# Redesigning a minibinder for a Verrucomicrobiota membrane-binding protein

The target was a membrane-binding protein from Verrucomicrobiota.

Target sequence: MKQLLTFLLCALCLSSCEKQPAEVDFADKDVEMLNEGKEANYKGKPYTGLIRNKHSNGKSAGEYPYQNGKMQGVMKEWWENGQQSAETNFDHGQRHGLNRYWDMKGHQTKEQIYDHDKSISEKHL

Starting binder: MSKREGETDQEREKRDYEEAKKKALELIKQGKDEEAYKIVMQLDPPQRPLLYSMFLKEVEKMMQ

Backbone model:
């Protein structure tokens, strides 16, 4: 009796408290991105975790961090040859802070400072 | 990216996005994925692989 009830409570707890995966692939059918990718749901709920995307050649194209359904933290993107192409800071789904961009040869080409999607400084290199 | 007189950087960015999205979705519907990719990667910033992947998914839904 007691162990069966404990098992049932654990099963119900796991079912009702389902945690989202820490990382998911963009191609996952349960991933839905909204608002130009600034927002994400997983299985219809606001996602918290990392979404990964790949180029057609299988190499990483990007890593997109979300918190409570909104992009939060450092987004990273790569060219098809594996060279990093972007490092973009987000706050509550908006670009905020320092953002840097590189060409396929690894030369930094642009640096921007944003205040919640509003460019307040731009430097071409 | 050509700018128009009196246009802010944010307005130019939004206009460029919408124009590229319209072109890319139409090209993907025609099976011209590589051409759509090139258009999206010209956006500012020019590294927009996420947007391209999102447009592919959007067309997949339309064709169901």
């Amino acid at each position: 009796m007691k162990q069966l009830l404990t098992f049932l409570l654990c099963a119900l707890c796991l079912s009702s408290c389902e945690k989202q995966p820490a990382e998911v692939d963009f191609a996952d059918k349960d991933v839905e991105m909204l608002n130009e990718g600034k927002e994400a749901n997983y299985k219809g709920k606001p996602y918290t975790g990392l979404i990964r995307n790949k180029h057609s050649n299988g190499k990483s194209a990007g890593e997109y961090p979300y918190q409570n359904g909104k992009m939060q933290g450092v987004m990273k993107e790569w060219w098809e040859n594996g060279q990093q192409s972007a490092e973009t800071n987000f706050d509550h789904g908006q670009r905020h802070g320092l953002n840097r961009y590189w060409d396929m040869k690894g030369h930094q080409t642009k640096e921007q400072i944003y205040d919640h999607d509003k460019s307040i400084s731009e430097k071409h290199l | 990216m050509s700018k128009r007189e009196g246009e802010t950087d944010q307005e130019r960015e939004k206009r460029d996005y919408e124009e590229a999205k319209k072109k890319a979705l139409e090209l993907i519907k025609q099976g011209k994925d590589e051409e759509a990719y090139k258009i999206v990667m010209q956006l500012d910033p020019p590294q927009r692989p996420l947007l391209y992947s999102m447009f592919l998914k959007e067309v997949e839904k339309m064709m169901q």

All structures and binding effects were computed, not measured.

## 1. Y17W and Q47N

Binder Tyr17 rested against target Glu36, and loop residue Gln47 against target Trp79 and Ser85. The variant was predicted to bind better and became the baseline. Trp17 only grazed Glu36, while Asn47 kept its packing and hydrogen-bonded to target Ser85 and the Trp78 backbone. The shorter amide may have fitted better, though neither substitution was tested alone.

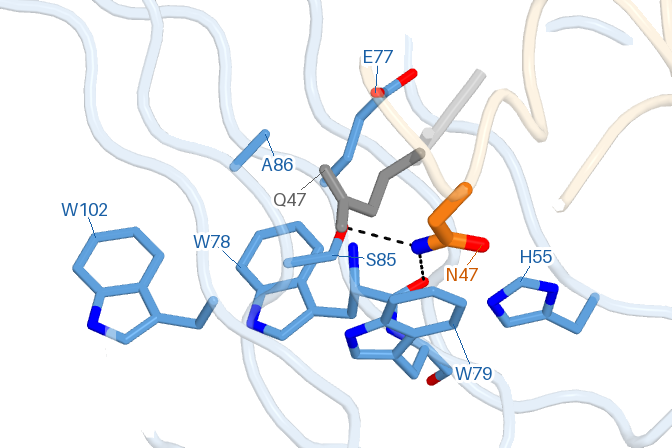
Q47N near target Trp78, Trp79 and Ser85, with the old side chain gray, the new one orange and target residues blue. The close-ups each come from a single predicted structure, whose polar contacts are dashed; the description keeps to bonds found in a majority of the models.

## 2. Y37R, D44H and P49A

Binder Tyr37 hydrogen-bonded to target Glu80, Asp44 formed a salt bridge with target Lys110, and Pro49 touched target His55, Ala61 and Glu77. With these substitutions, the modelled binder bound far less readily. Arg37 and His44 found no stable partners, while Ala49 retained Ala61 and bonded to Glu77 through its backbone. Losing the salt bridge plausibly contributed.

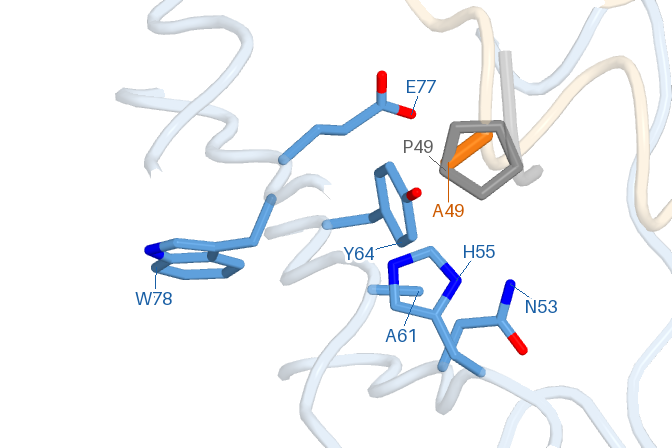
P49A beside target His55, Ala61 and Glu77.

## 3. R48W and K57S

In binder helix 3, Arg48 had no lasting contact, while Lys57 lay against target Phe26 and bonded to its backbone. Predicted binding placed this design below the baseline. Neither replacement engaged the target, and serine was probably too short to reach Phe26.

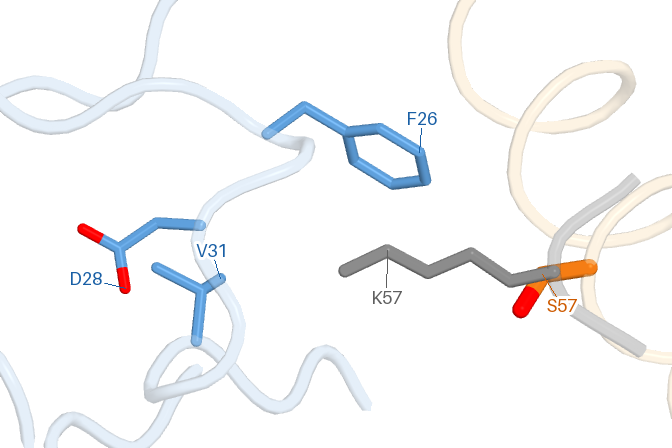
K57S near target Phe26, Asp28 and Val31.

## 4. K14Y and L50Y

Binder Lys14 brushed target Glu36, and Leu50 nestled among target Phe26, Met33 and Tyr64. Judged against the baseline, the predicted hold was far looser. No reliable docking emerged, so contacts could not explain the loss, but tyrosine may have overfilled leucine's hydrophobic site.

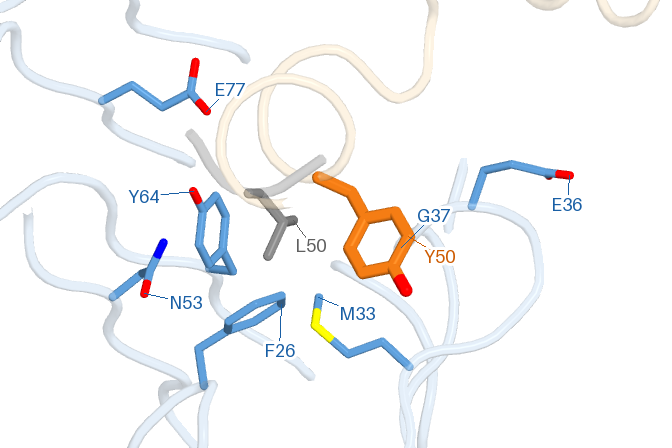
L50Y with target Phe26, Met33 and Tyr64.

## 5. P45S and L51N

Binder Pro45 touched target Tyr101, and Leu51 leaned on target Glu36. For this pair, computed binding was much lower, and the binder's placement became uncertain. Serine could have loosened the loop, or asparagine, a poor helix former, could have unsettled helix 3.

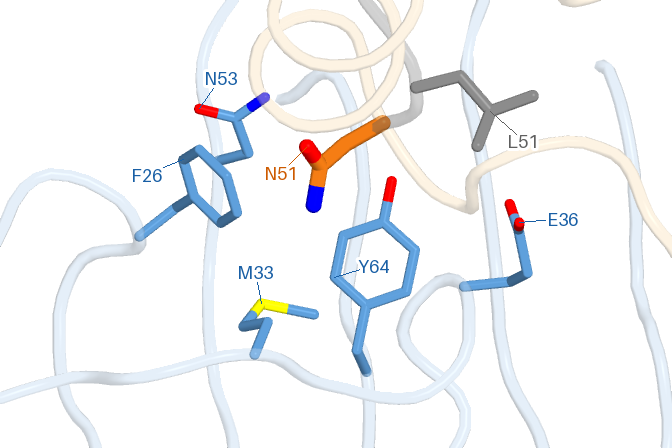
L51N with target Met33 and Glu36.

## 6. E13K and M54I

Binder Glu13, in helix 1, paired with target Arg95, while Met54 covered target Phe26, Met33, Glu36 and Gly37. This variant was predicted to bind worse. Lys13 lost the salt bridge and Ile54 no longer reached Gly37, so either charge reversal or the shorter, branched side chain could have been responsible.

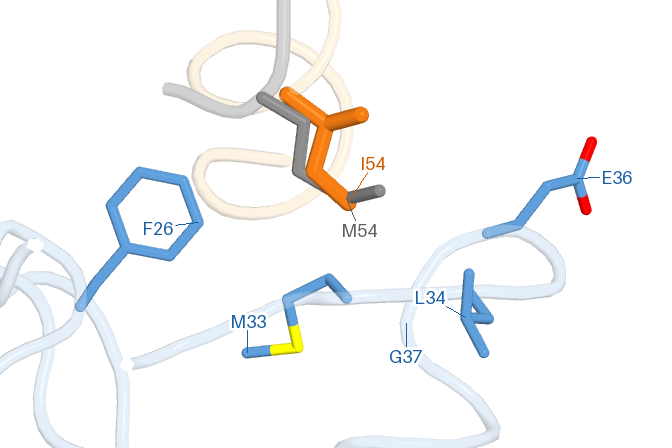
M54I beside target Phe26, Met33, Glu36 and Gly37.

## 7. K14R, L50P and L56A

Binder Lys14 skimmed target Glu36, Leu50 occupied the hydrophobic site, and Leu56 had no regular target partner. The resulting binder was expected to bind far less readily, and its position could not be resolved. Proline, which lacks a backbone amide hydrogen and leucine's reach, was a plausible culprit.

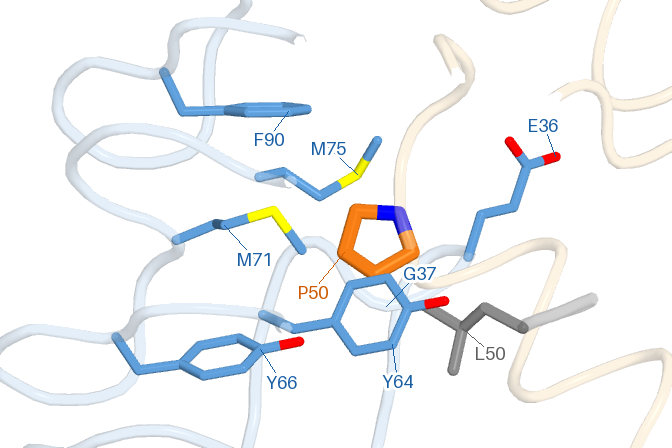
L50P laid onto the earlier design's pose, near target Gly37, Tyr64 and Tyr66.

## 8. P46N and R48K

Binder Pro46 sat against target Trp79, while Arg48 made no persistent contact. The prediction put this design well below the baseline. Asn46 still met Trp79 and Lys48 stayed unengaged, but binder Asp9 and Tyr37 lost hydrogen bonds to target Tyr114 and Glu80. Local contacts explained little; perhaps the loop needed proline's rigidity.

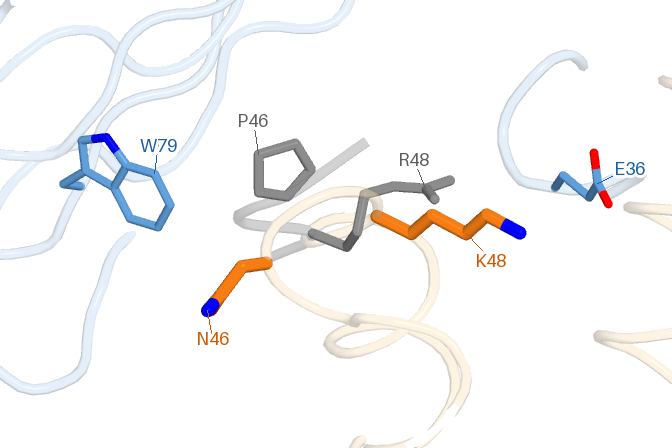
P46N and R48K with target Glu36 and Trp79.

## 9. D9L, Q42E and P49Q

Binder Asp9 bonded to target Tyr114, Gln42 had no stable contact, and Pro49 met target His55, Ala61 and Glu77. The modelled hold was firmer, making this the new baseline.

Leu9 lay against target Asp117, Glu42 remained unengaged, and Gln49 held Glu77 through packing and a backbone hydrogen bond. Binder Pro46 gained target Thr88, Arg95 and Tyr101, while binder Tyr37 and Pro45 lost contacts. The loop may have settled more favorably, though no single substitution could be credited.

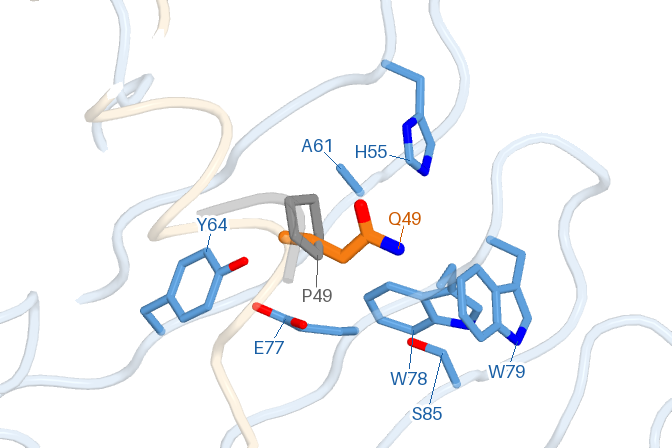
P49Q near target His55, Ala61 and Glu77.

## 10. L9F, L50Q and M54A

Binder Leu9 touched target Asp117, while Leu50 and Met54 shared target Phe26, Met33 and Gly37. Predicted binding was lower. Phe9 moved to target Tyr114, Gln50 added hydrogen bonds to target Tyr64 and Tyr66, and Ala54 kept only Phe26 and Met33. The new bonds apparently did not repay the lost hydrophobic packing.

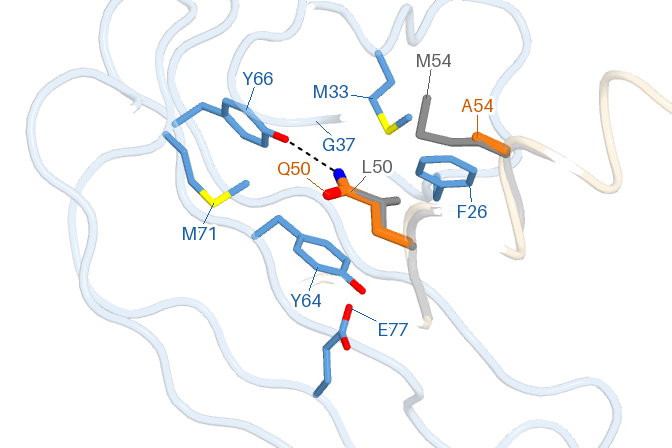
L50Q and M54A among target Phe26, Met33, Tyr64 and Tyr66.

## 11. L9E, Q49L and S53T

Binder Leu9 met target Asp117, Gln49 held target Glu77, and Ser53 touched target Phe26 while bonding to target Asn53. The variant was predicted to bind much worse. The binder shifted, Leu49 moved to target Ala61, and both positions 49 and 53 lost their hydrogen bonds. Glu9 approached target Glu122, so charge repulsion may have compounded those losses.

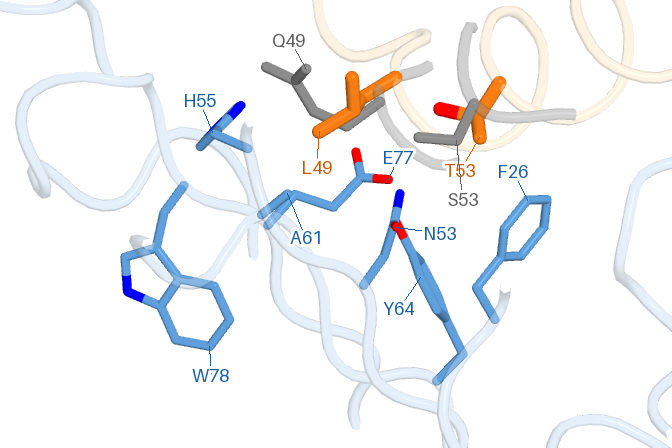
Q49L and S53T with target Phe26, Asn53, Ala61 and Glu77.

## 12. Y37F and N47D

In this baseline, binder Tyr37 grazed target Trp79, and Asn47 bonded to the backbone of target Glu36. Once substituted, the modelled binder bound less readily. Phe37 was unengaged, and Asp47 switched to target Tyr101. Aspartate lacks asparagine's hydrogen-bond donor, which may explain the rearrangement.

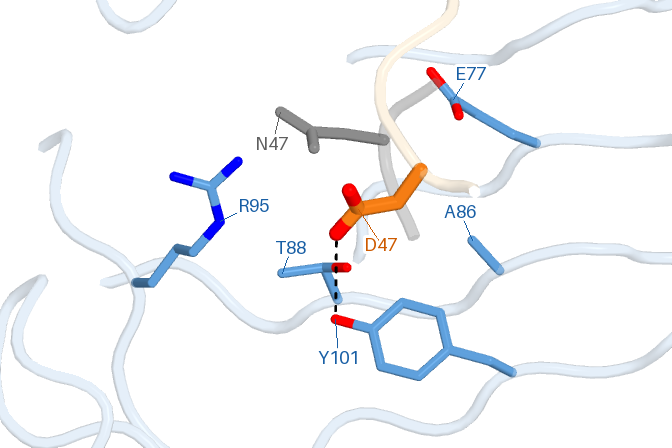
N47D near target Arg95 and Tyr101, with the old binder laid onto the new pose.

## 13. E13L, N47S and K57N

Binder Glu13 formed salt bridges with target Lys38 and Arg95, while Asn47 and Lys57 bonded to the target backbone at Glu36 and Phe26. Computed binding fell far below the baseline. There was no trustworthy complex to inspect, but altering polar anchors across the interface together was probably too disruptive.

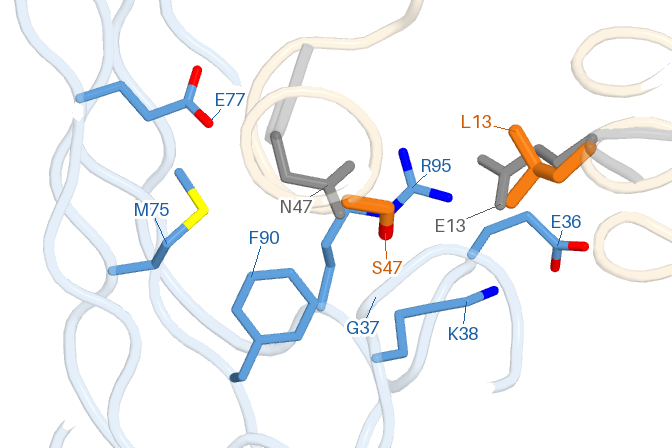
N47S and E13L laid onto the earlier design's pose, near target Glu36, Lys38 and Arg95.

## 14. E13Q, R48A and M54E

Binder Glu13 held its salt bridges, Arg48 now contacted target Glu77 and Tyr101, and Met54 covered the patch around target Met33. Against the baseline, the expected hold was much looser, with no dependable binding geometry. Neutralizing position 13 and placing an acid by a hydrophobic patch were both likely liabilities.

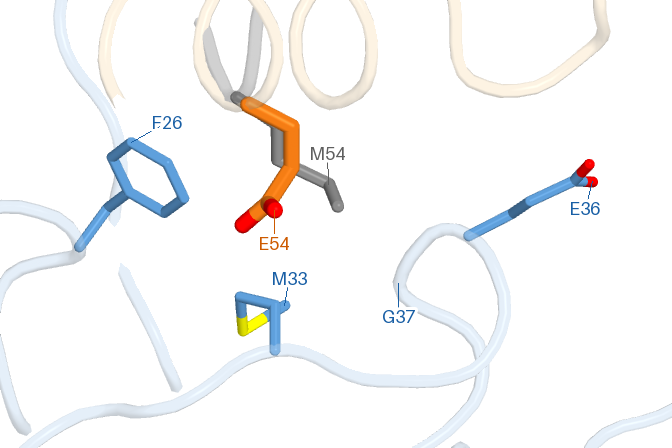
M54E with target Phe26, Met33 and Glu36.

## 15. Q49L, L50A and S53M

Binder Gln49 and Leu50 both made backbone hydrogen bonds to target Glu77, Leu50 filled the hydrophobic site, and Ser53 bonded to target Asn53. Modelled binding was sharply lower, and the binder could not be placed reliably. Alanine may have left a cavity, while methionine could not replace serine's hydroxyl.

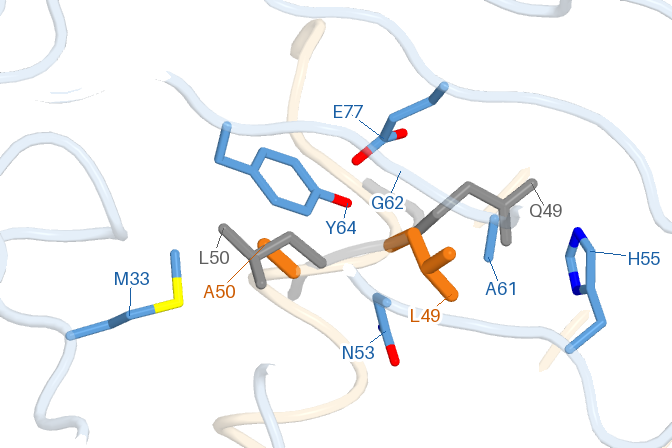
Q49L and L50A with target Met33, Tyr64 and Glu77.

## 16. Q10N, L50Q and L51K

Binder Gln10 lightly touched target Lys38 and Asp117, Leu50 sat in the hydrophobic site, and Leu51 met target Glu36. This design was predicted to bind worse. Asn10 bonded to target Arg95, Lys51 stayed against Glu36, and Gln50 gained hydrogen bonds but lost target Phe26. Again, polar bonds seemed a poor trade for leucine's packing.

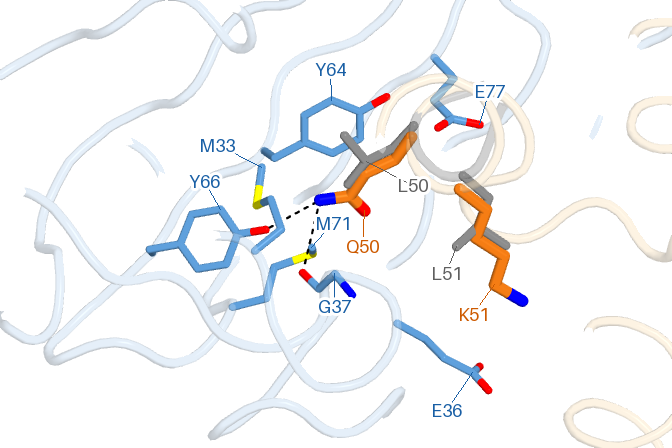
L50Q and L51K near target Glu36, Gly37, Tyr64 and Tyr66.

## 17. K14R, P45A and R48P

Binder Lys14 rested on target Glu36, Pro45 brushed target Arg95, and Arg48 contacted target Glu77 and Tyr101. The new binder was expected to bind more readily and became the baseline.

Arg14 formed a salt bridge with Glu36 and a hydrogen bond to target Asn35, while binder Gln10 gained bonds to target Gly93 and Asp117. Ala45 and Pro48 made only glancing contacts. Arginine's broad charged group may have secured helix 1, and proline may have steadied the start of helix 3. K14R also appeared in design 7, suggesting that its companions caused that loss.

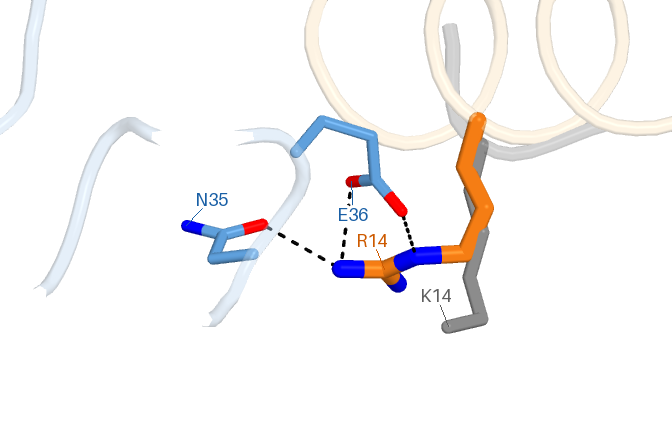
K14R beside target Asn35 and Glu36.

## What the target wants from a binder

Design 17 was the best overall, predicted to bind far better than the start. It carried D9L, K14R, Y17W, Q42E, P45A, Q47N, R48P and P49Q.

Final binder: MSKREGETLQERERRDWEEAKKKALELIKQGKDEEAYKIVMELDAPNPQLLYSMFLKEVEKMMQ

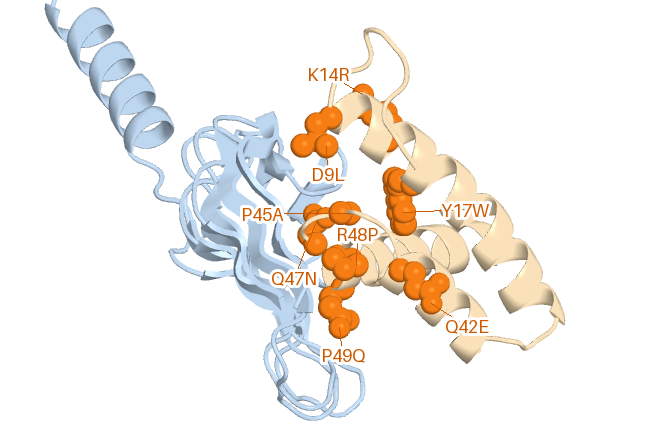
The final complex, with the target pale blue, the binder pale orange and side chains that differ from the start as orange spheres.

The predictions favored a hydrophobic center on binder helix 3, with Leu50 and Met54 covering target Phe26 and Met33. Beside them, binder Ser53 supplied a small hydroxyl for target Asn53, the long Lys57 reached the target backbone, and the binder backbone at 49 and 50 bonded to target Glu77.

On helix 1, they favored complementary charges: binder Glu13 for target Lys38 and Arg95, and binder Arg14 for target Glu36, supported by Gln10's hydrogen bonds. In the binder's loop, they favored rigid Pro46, an amide at 47, and acidic Asp44 facing target Lys110.

Designs fared worse in prediction when Leu50 became polar, aromatic, tiny or proline, when Met54 was shortened or charged, or when Glu13 or Lys57 lost its charge. Because substitutions always came in groups, these preferences remain inferences.